# Substitutions in an antibody Fv directed at a BON domain

The starting design is an antibody Fv whose heavy-chain loops gather around a helical stretch of its target, a BON domain-containing protein from Planctomycetia, while the third light-chain loop rests mainly on neighbouring target loops. All structures and binding outcomes described here are computed predictions, not measurements.

Target sequence: MNACDIFTTEPTTVLTSSPLPQLRRLSVTTTDHEVVITGRVTSYYMKQLAQESIRSVLGTRRLLNHVEVCPN

Starting design: VH: QITLKESGPTLVKPTQTLTLTCTFSGFSLSTPLINVSWIRQPPGKALEWLASINSDDDKANNPSLKSRLTVTKDTSKNQVVLTMTNMDPVDTATYYCARDRASIYTPPYTDVWGQGTLVTVSS VL: DIQMTQSPSSLSTSVGDRVTITCRASQGIDDELAWYQQKPGKAPKLLIYAASSLQSGVASRFSGSGSGTDFTFTISSLQPEDVATYFCQQTFVDPLTFGQGTKLEIK

This is the structural model for those sequences.
């Protein structure tokens, strides 16, 4: 891809194709106005990574990061 | 060049509150996936993670110390502040601030550490 | 909490020797492990992240391998400047935890 390509990737596909196993297990609900991430990860940083992975494909929608950090 | 430096008191009495400031340069805490952590090392013992703060003011604390810890930041001053209440002699340690980072493709790691400051808690 | 157990706790060997240090996690942590070097009186320095990725500017004699629970850190040919304590750290589960360290000395 060069700098002129427009790249439309669905939020769910970003997570399910992630090289990070914990992100592949998360769920995404998308509406016209928002993207909601749900599921469980084991660390604060992994929750942050889930939202940053999606940020480039949000468009004008609001991101709601409802991922739970469950250490055990 | 990326640097972090811890400052604050080196001697604290039991029950007092410790306040440490991390002043950093060469990066901004407004950058996504760049976090600052506080980590301590008691003399001769393992490192212990205390807390982290990110660009969105989201925080993570070590659960064993959660009620005693507060972390805040001032992005315009490139500072992060740790407050730890009810200090006890077992809290004697070298306290470090450090930069954590990741990419959306790699797990996180701590790539730059401050020089550390020894805090002694004694009567 | 995930307990990180390093072996050995100390090691004395000769310049040019191959050094192997192991780190075992009390539960699976995928590849979310880093290795640090700490010289006396100094802060830790990152060597390896994501179990096997060499940090920029770190000598190629340092390497890491493993996934899951068992991890290995290797110095292919020990140099005098490698005298230090080495720590592993897991970043898979909060609270983040470190191994107790391996003190490396030269005979």
């Amino acid at each position: 891809m060069n700098a002129c390509d427009i790249f439309t990737t669905e939020p769910t596909t970003v997570l399910t194709s992630s090289p990070l196993p914990q992100l592949r297990r998360l769920s995404v609900t998308t509406t016209d106005h928002e993207v909601v991430i749900t599921g469980r990860v084991t660390s604060y940083y992994m929750k942050q990574l889930a939202q940053e992975s999606i940020r480039s494909v949000l468009g004008t929608r609001r991101l709601l990061n409802h991922v739970e950090v469950c250490p055990n | 060049q990326i640097t972090l430096k811890e400052s604050g008191p080196t001697l604290v009495k039991p029950t007092q509150t410790l306040t440490l400031t991390c002043t950093f340069s060469g990066f901004s805490l407004s950058t996504p996936l760049i976090n600052v952590s506080w980590i301590r090392q008691p003399p001769g013992k393992a490192l212990e993670w205390l807390a982290s703060i990110n660009s969105d003011d989201d925080k993570a604390n070590n659960p064993s110390l959660k009620s005693r810890l507060t972390v805040t930041k001032d992005t315009s001053k490139n500072q992060v502040v740790l407050t730890m209440t009810n200090m006890d002699p077992v809290d004697t340690a070298t306290y470090y601030c450090a930069r954590d980072r990741a990419s959306i493709y790699t797990p996180p790691y701590t790539d730059v550490w401050g020089q550390g400051t020894l805090v002694t808690v004694s009567s | 909490d995930i307990q990180m157990t390093q072996s050995p706790s100390s090691l004395s060997t000769s310049v040019g020797d191959r050094v192997t240090i192991t780190c075992r996690a009390s539960q699976g942590i995928d590849d979310e492990l880093a290795w640090y070097q700490q010289k006396p009186g100094k802060a830790p320095k990152l060597l390896i992240y994501a179990a096997s990725s060499l940090q920029s500017g770190v000598a190629s004699r340092f390497s890491g391998s493993g996934s899951g629970t068992d991890f290995t850190f290797t110095i292919s040919s020990l140099q005098p400047e490698d005298v230090a304590t080495y720590f592993c750290q897991q970043t898979f589960v909060d609270p983040l935890t470190f191994g107790q360290g391996t003190k490396l000395e030269i005979k």

Binder residues carry the prefix H: for the heavy chain or L: for the light chain, and target residues carry none. Numbering is sequential along each chain and follows no antibody scheme.

The site centres on Y44, Y45 and Q48. CDR-H2 lies against Y44, CDR-H1 and CDR-H3 surround Y45, and H:N35 hydrogen-bonds to Q48. Heavy-chain packing continues along L49, E52 and S53, while CDR-L3 meets Q22, T42, S43, P71 and the backbone of Y44. Each round modifies the baseline, meaning the best design so far, and its substitutions are carried forward only if they improve on it.

(1) H:N35S shortens the CDR-H1 asparagine that lies against Y45 and bonds to Q48. Against the baseline, it is predicted to leave a poorer binder. Serine only grazes Y45, and H:N54 loses its hold on Y44 and its packing with Q48, although Q48 finds other hydrogen-bond partners. The longer asparagine may help organize this region.

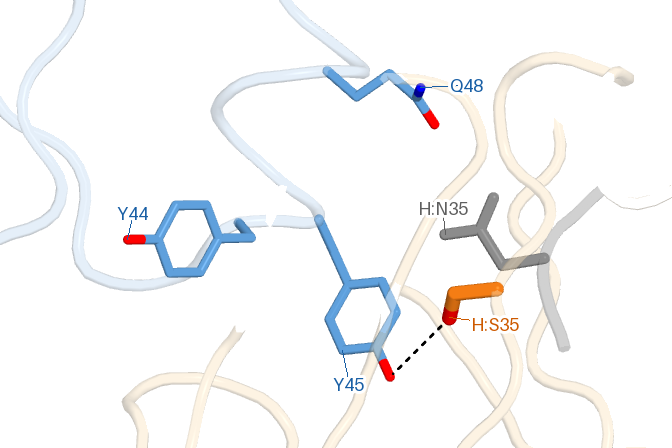
H:N35S beside Y44, Y45 and Q48, with the old side chain in gray, the new one in orange and target residues in blue. Here and below, any dashes link polar atoms that lie close in one sampled model; only those that persist from model to model count as bonds in the text.

(2) H:L33F/H:N35Q/H:N54S changes the same asparagine, a leucine touching Y45, Q48, L49 and E52, and a CDR-H2 asparagine touching Y44 and Q48. The expected result is a large loss in affinity. No reliable bound arrangement emerges, so new contacts cannot be described. Crowding by two enlarged side chains is plausible, but no substitution can be singled out.

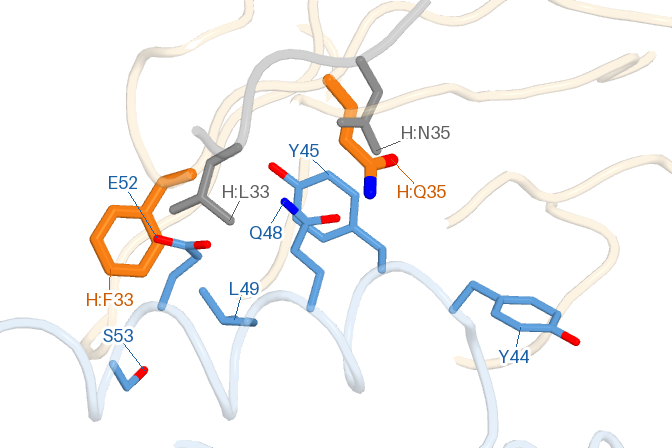
H:L33F/H:N35Q with Y44, Y45, Q48, L49, E52 and S53.

(3) H:N54H/H:P108K/L:D94S replaces that CDR-H2 asparagine, a CDR-H3 proline against Y45, and a CDR-L3 aspartate that touches S43 and bonds to the backbones of T42 and Y44. With these in place, the modelled target is engaged far worse than by the baseline. Histidine bonds to Q48 but leaves Y44, lysine still meets Y45, and serine merely brushes T42 and P71. Weaker anchoring of Y44 from both chains may contribute.

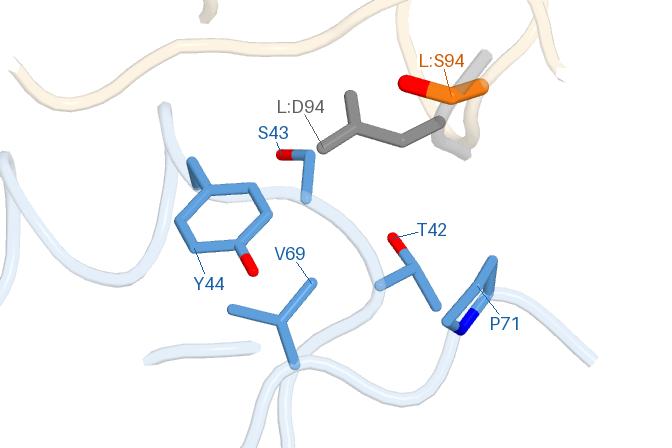
L:D94S with T42, S43, Y44, V69 and P71.

(4) H:N35S/H:D100T pairs the earlier serine with a change to a CDR-H3 aspartate; both original residues lie against Y45. The computed verdict is an impaired binder. Threonine maintains contact with Y45, but serine hardly reaches it, and the tyrosine loses its bond to the H:L33 backbone and its packing with H:A102. Since serine alone is unfavorable, the effect of threonine is unresolved here.

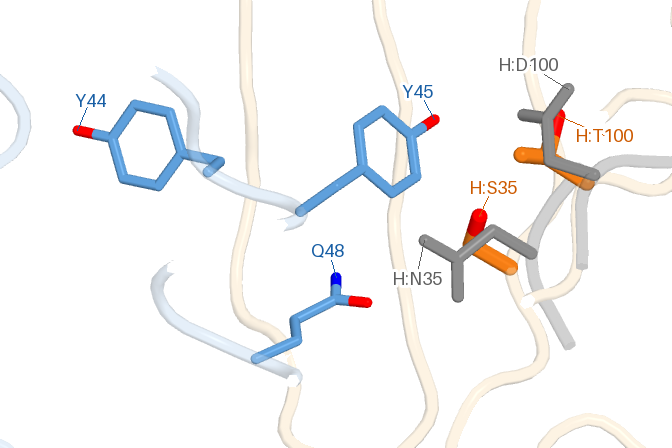
H:N35S/H:D100T near Y44, Y45 and Q48.

(5) H:Y105G/H:T106F alters adjacent CDR-H3 residues, a tyrosine resting on P19 and a threonine skimming L20 and L49. Following these substitutions, the complex shows improved predicted binding, and the pair enters the baseline. Glycine makes only marginal contact with P19 and L20, as does phenylalanine with L20 and L49, so the contacts do not explain the gain. Glycine might let the loop adopt a more favorable shape.

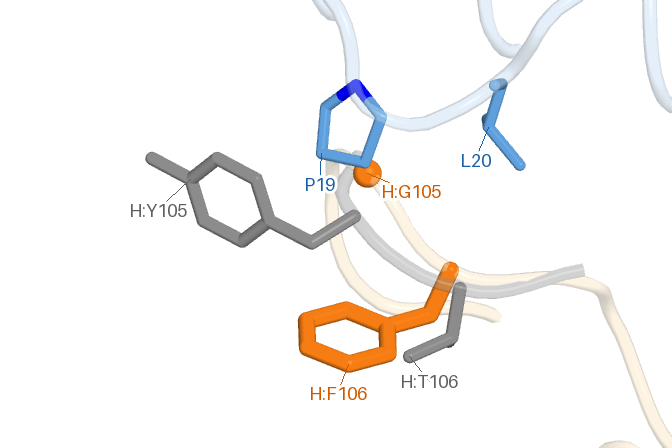
H:Y105G/H:T106F near P19 and L20.

(6) H:P108A removes the proline ring that lies against Y45. Relative to the new baseline, it is predicted to give a poorer binder. Alanine still touches Y45, which gains hydrogen bonds from H:S37, H:S52 and H:D100 but loses its H:L33 backbone bond and H:A102 packing. In this setting, the added polar contacts apparently do not compensate for the rearrangement.

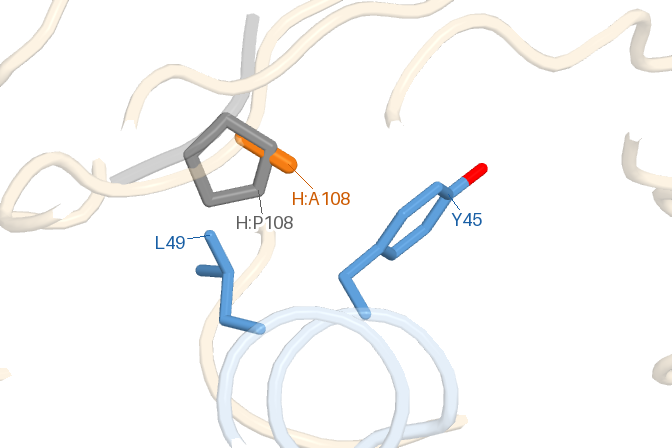
H:P108A beside Y45 and L49.

(7) H:L33G/H:D56Y/L:V93N replaces the leucine spanning Y45, Q48, L49 and E52, an aspartate bonded to Q51 near the like-charged E52, and a valine against T42 and P71. The prediction is probably no real difference in affinity, so the baseline stands. Glycine gives up most of the leucine's contact, tyrosine bonds to E52 and R55, and asparagine keeps P71 while bonding to the N72 backbone. New bonds and relief of charge repulsion may offset the lost packing.

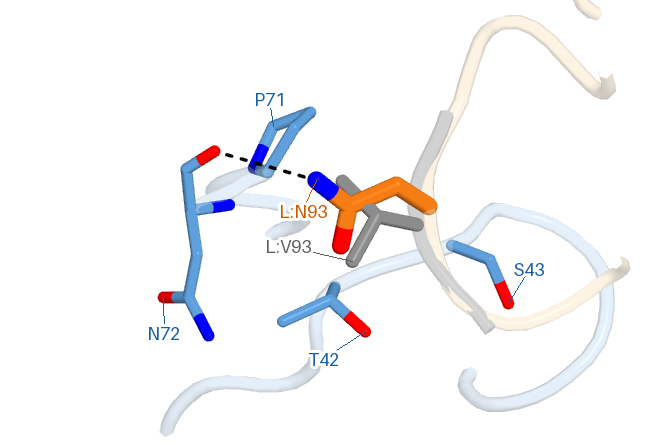
L:V93N with T42, S43, P71 and N72.

(8) H:D58E/H:A102V/H:I104L makes conservative changes to an aspartate on Y44, an alanine on Y45 and L49, and an isoleucine on E52 and S53. With these in place, predicted engagement is far worse than the baseline's. Valine and leucine retain their packing partners, but glutamate keeps only the backbone bond to Y44, and Y45 loses its bonds to the backbones at H:33 and H:102. Added bulk may displace the loops, at a cost that a new salt bridge between H:D56 and R55 does not repay.

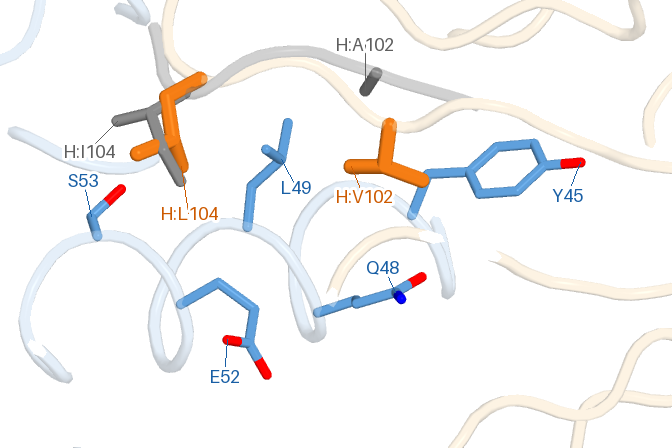
H:A102V/H:I104L with Y45, Q48, L49, E52 and S53.

(9) H:D100T, now alone, replaces an aspartate that only grazes Y45 in the current baseline. The computed verdict is an improved binder, and the substitution is carried forward. Threonine settles against Y45, while H:N35 takes over from H:N54 in bonding to Y44. A neutral side chain with a methyl group probably suits the aromatic ring better than a carboxylate, which is costly to shield from water. This suggests that serine accounts for the loss in round 4, although the baselines differ.

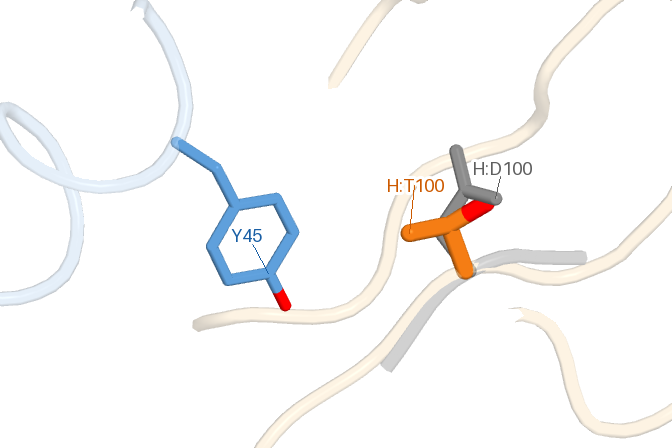
H:D100T beside Y45.

(10) L:F92Y adds a hydroxyl to the CDR-L3 phenylalanine that lies against Q22 and bonds through its backbone to T42. Following the substitution, the modelled complex shows essentially unchanged binding, and the baseline is retained. Tyrosine reproduces both contacts, and its hydroxyl appears to add little.

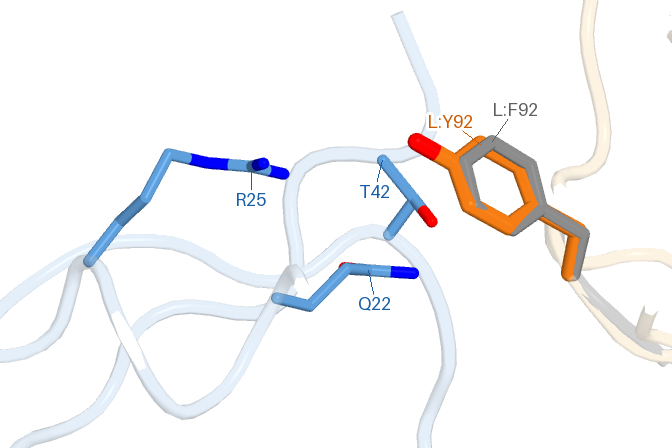
L:F92Y with Q22, R25 and T42.

(11) H:P108A again replaces the proline against Y45, this time with H:T100 present. Against this baseline, it is predicted to leave binding about the same, and it is not adopted. Alanine stays on Y45, and the same H:L33 and H:A102 contacts disappear as in round 6, but H:S52 and L:L96 now close against the ring. A less polar environment around Y45 may make alanine easier to tolerate.

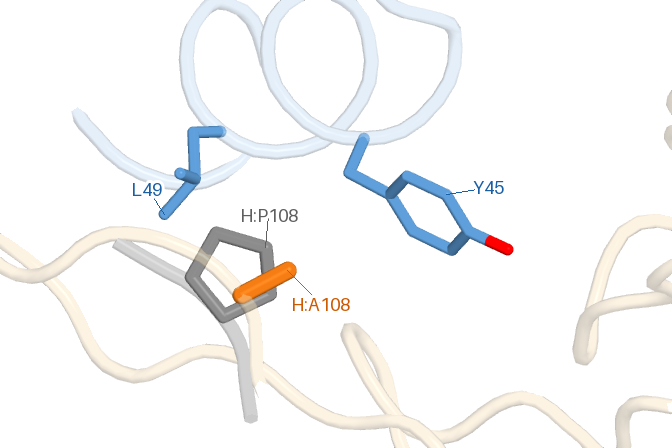
H:P108A with Y45 and L49.

(12) H:N35S/L:F92Y changes the asparagine that now bonds to Y44 and Q48 while touching Y45, together with the phenylalanine at Q22 and T42. The expected result is a loss in affinity. Serine touches and bonds to Y45, and tyrosine keeps Q22 and T42, but H:N54 loses its bonds to Y44 and Q48. Because L:F92Y alone is neutral on this baseline, serine is the likely cause.

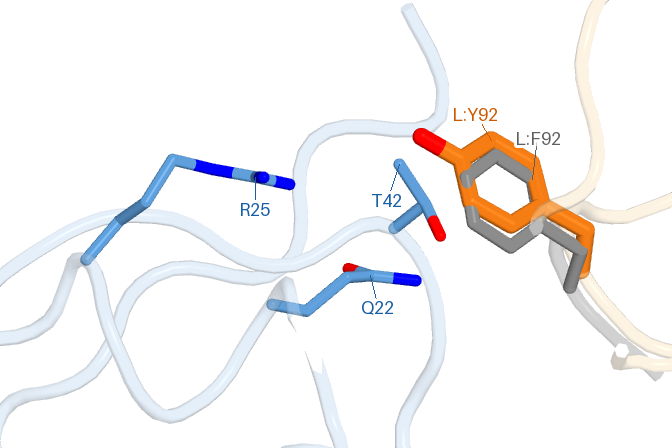
L:F92Y near Q22, R25 and T42.

(13) H:N54Y puts an aromatic ring in place of the asparagine that bonds to Q48 and, through its backbone, to Y44. With it in place, the modelled target is engaged worse than by the baseline. Tyrosine spreads across Y44, Y45 and Q48, but the asparagine's hydrogen bonds vanish, along with bonds made by H:N35 and H:D58. The ring seems too large to fit without disturbing its polar neighbours.

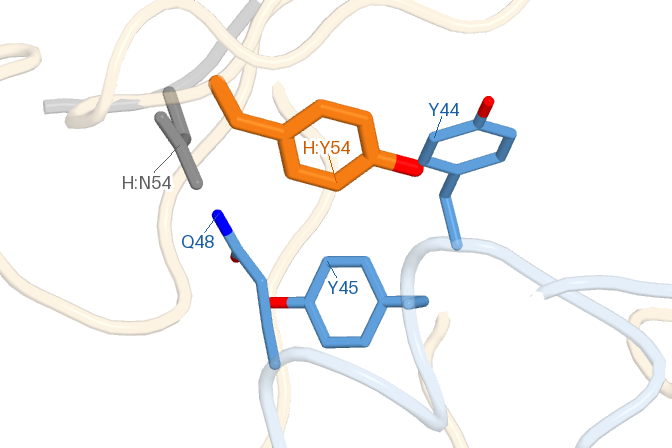
H:N54Y beside Y44, Y45 and Q48.

(14) H:N35R/H:D56Y/H:I104V replaces the asparagine at Y44, Y45 and Q48, an aspartate now scarcely reaching Q51, and the isoleucine on E52 and S53. The computed verdict is a severely impaired binder. Arginine meets Y45 without the former hydrogen bonds, tyrosine contacts Q48 and Q51, and valine keeps the isoleucine's partners. H:N54 again loses its bonds. A long, charged residue at the centre of the site is a plausible cause, though it is not tested alone.

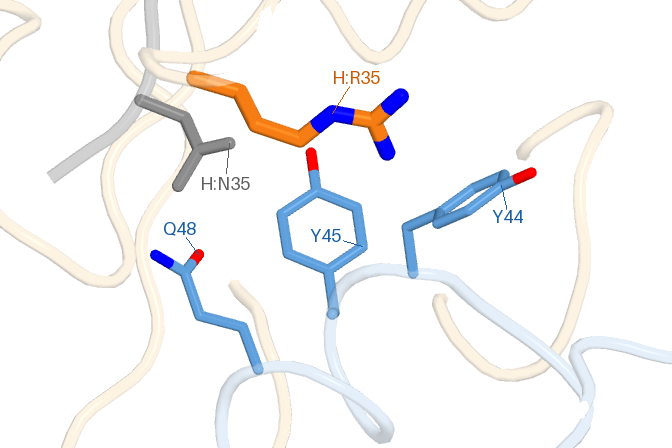
H:N35R beside Y44, Y45 and Q48.

(15) H:P108A/L:F92Y/L:P95Q changes the proline on Y45, the phenylalanine at Q22 and T42, and a CDR-L3 proline with no persistent target contact. Following these substitutions, the complex shows improved predicted binding, and all three enter the baseline. Alanine stays on Y45, tyrosine rests on T42 with its backbone bond intact, and glutamine makes no lasting contact. Q48 exchanges its bond with H:N35 for bonds with H:S55, H:D56 and the H:L33 backbone, but that shift also occurs in unfavorable variants and cannot alone explain the gain. As the first two substitutions are individually neutral, L:P95Q may act through loop shape, or the three may cooperate.

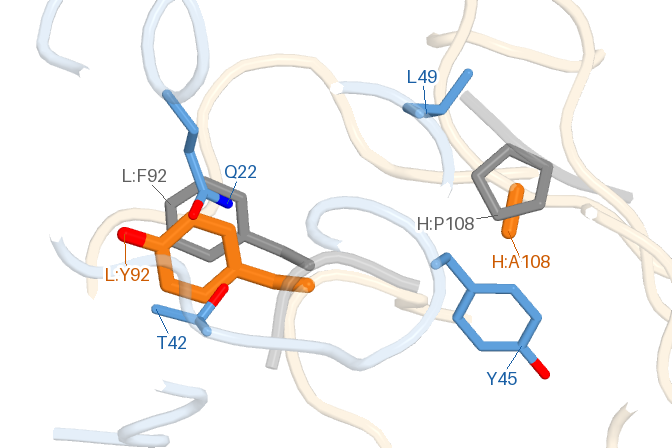
H:P108A/L:F92Y with Q22, T42, Y45 and L49.

(16) H:S52T/H:N54L/L:Y92E replaces a serine lightly touching Y45, an asparagine now only brushing Y44 and Q48, and the tyrosine on T42. The prediction is a probable loss in affinity. Threonine bonds to Y45, leucine lies across Y44, Y45 and Q48, and glutamate bonds to Q22 and T42, while Q48 loses its H:L33 and H:D56 bonds. Bulk at H:54 would echo round 13, but either of the other changes could also contribute.

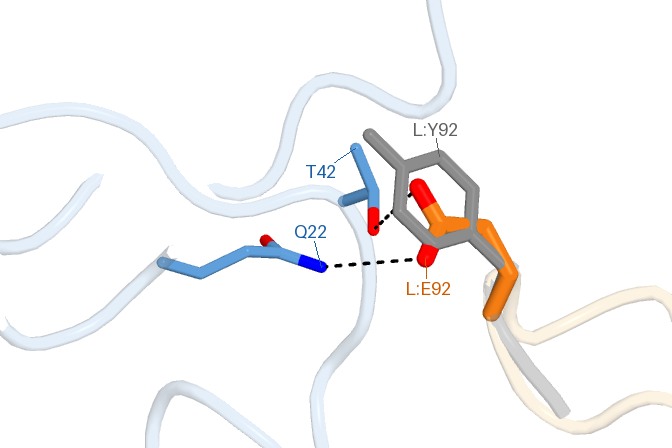
L:Y92E beside Q22 and T42.

(17) L:Y92W/L:D94P enlarges the aromatic residue on T42 and replaces the aspartate that touches S43 and Y44 and bonds to the Y44 backbone. With both in place, predicted engagement is far worse than the baseline's. The complex is too uncertain for contacts to be assigned. Proline lacks the aspartate's hydrogen-bonding side chain and restricts the loop, while tryptophan may crowd T42; these possibilities cannot be separated.

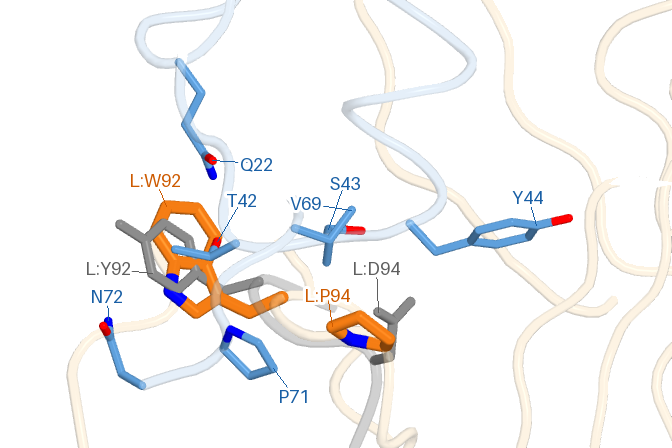
L:Y92W/L:D94P with Q22, T42, S43, Y44 and P71.

(18) H:D58P replaces the CDR-H2 aspartate lying against Y44. The computed verdict is an impaired binder. Proline still touches Y44, but H:S55 and H:D56 both lose their bonds to Q48. Its constrained backbone probably shifts the loop that presents them.

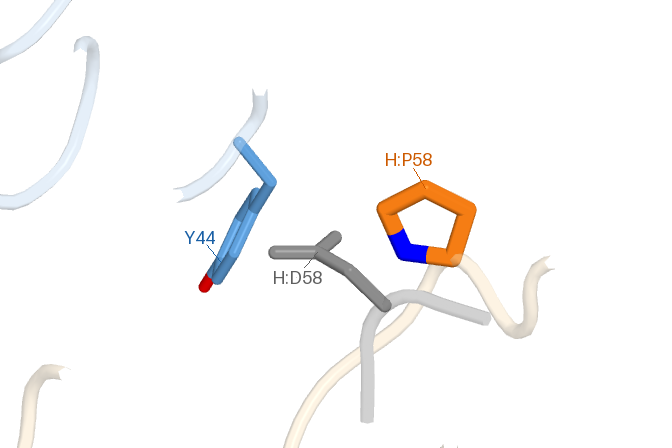
H:D58P beside Y44.

The best design overall is the baseline established in round 15, which carries H:D100T/H:Y105G/H:T106F/H:P108A/L:F92Y/L:P95Q. It is predicted to bind far better than the starting design, and its interface is modelled with confidence.

Final design: VH: QITLKESGPTLVKPTQTLTLTCTFSGFSLSTPLINVSWIRQPPGKALEWLASINSDDDKANNPSLKSRLTVTKDTSKNQVVLTMTNMDPVDTATYYCARTRASIGFPAYTDVWGQGTLVTVSS VL: DIQMTQSPSSLSTSVGDRVTITCRASQGIDDELAWYQQKPGKAPKLLIYAASSLQSGVASRFSGSGSGTDFTFTISSLQPEDVATYFCQQTYVDQLTFGQGTKLEIK

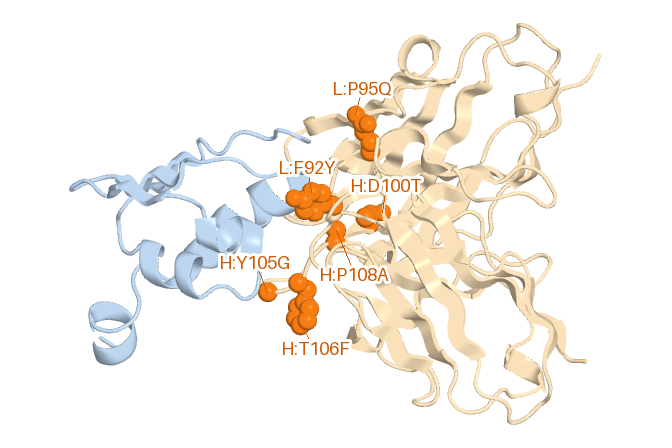
The whole final complex, with the target in pale blue, the binder in pale orange and side chains that differ from the start as orange spheres.

The predictions favor a binder that surrounds Y45 with compact, uncharged side chains: asparagine at H:35, threonine at H:100, and proline or, in a suitable background, alanine at H:108. Of these substitutions, H:D100T is the only one with a predicted gain on its own. Q48 is met by hydrogen bonds from H:S55, H:D56 and the H:L33 backbone, while the nonpolar H:P32, H:L33 and H:A102 cover L49 and E52. Aspartates at H:58 and L:94 flank Y44, the latter bonding to its backbone.

On the light-chain side, the favored design places an aromatic residue at L:92, where phenylalanine and tyrosine both preserve the backbone bond to T42. L:V93 meets P71, L:D30 meets P21, and L:E32 reaches Q22 and M46. Loop positions with little direct contact also merit attention, since H:Y105G/H:T106F and the combination containing L:P95Q are both favored, although their individual contributions are unknown.

The predictions disfavor shortening H:N35 to serine, placing a bulky ring at H:54 and introducing proline at H:58. Evidence from combined substitutions also argues, less firmly, against enlarging H:35 or H:102 and against replacing L:D94. Additional contacts are not a dependable guide on this target, because a new side chain can touch more of Y44, Y45 and Q48 while disrupting the bonds its neighbours make to them.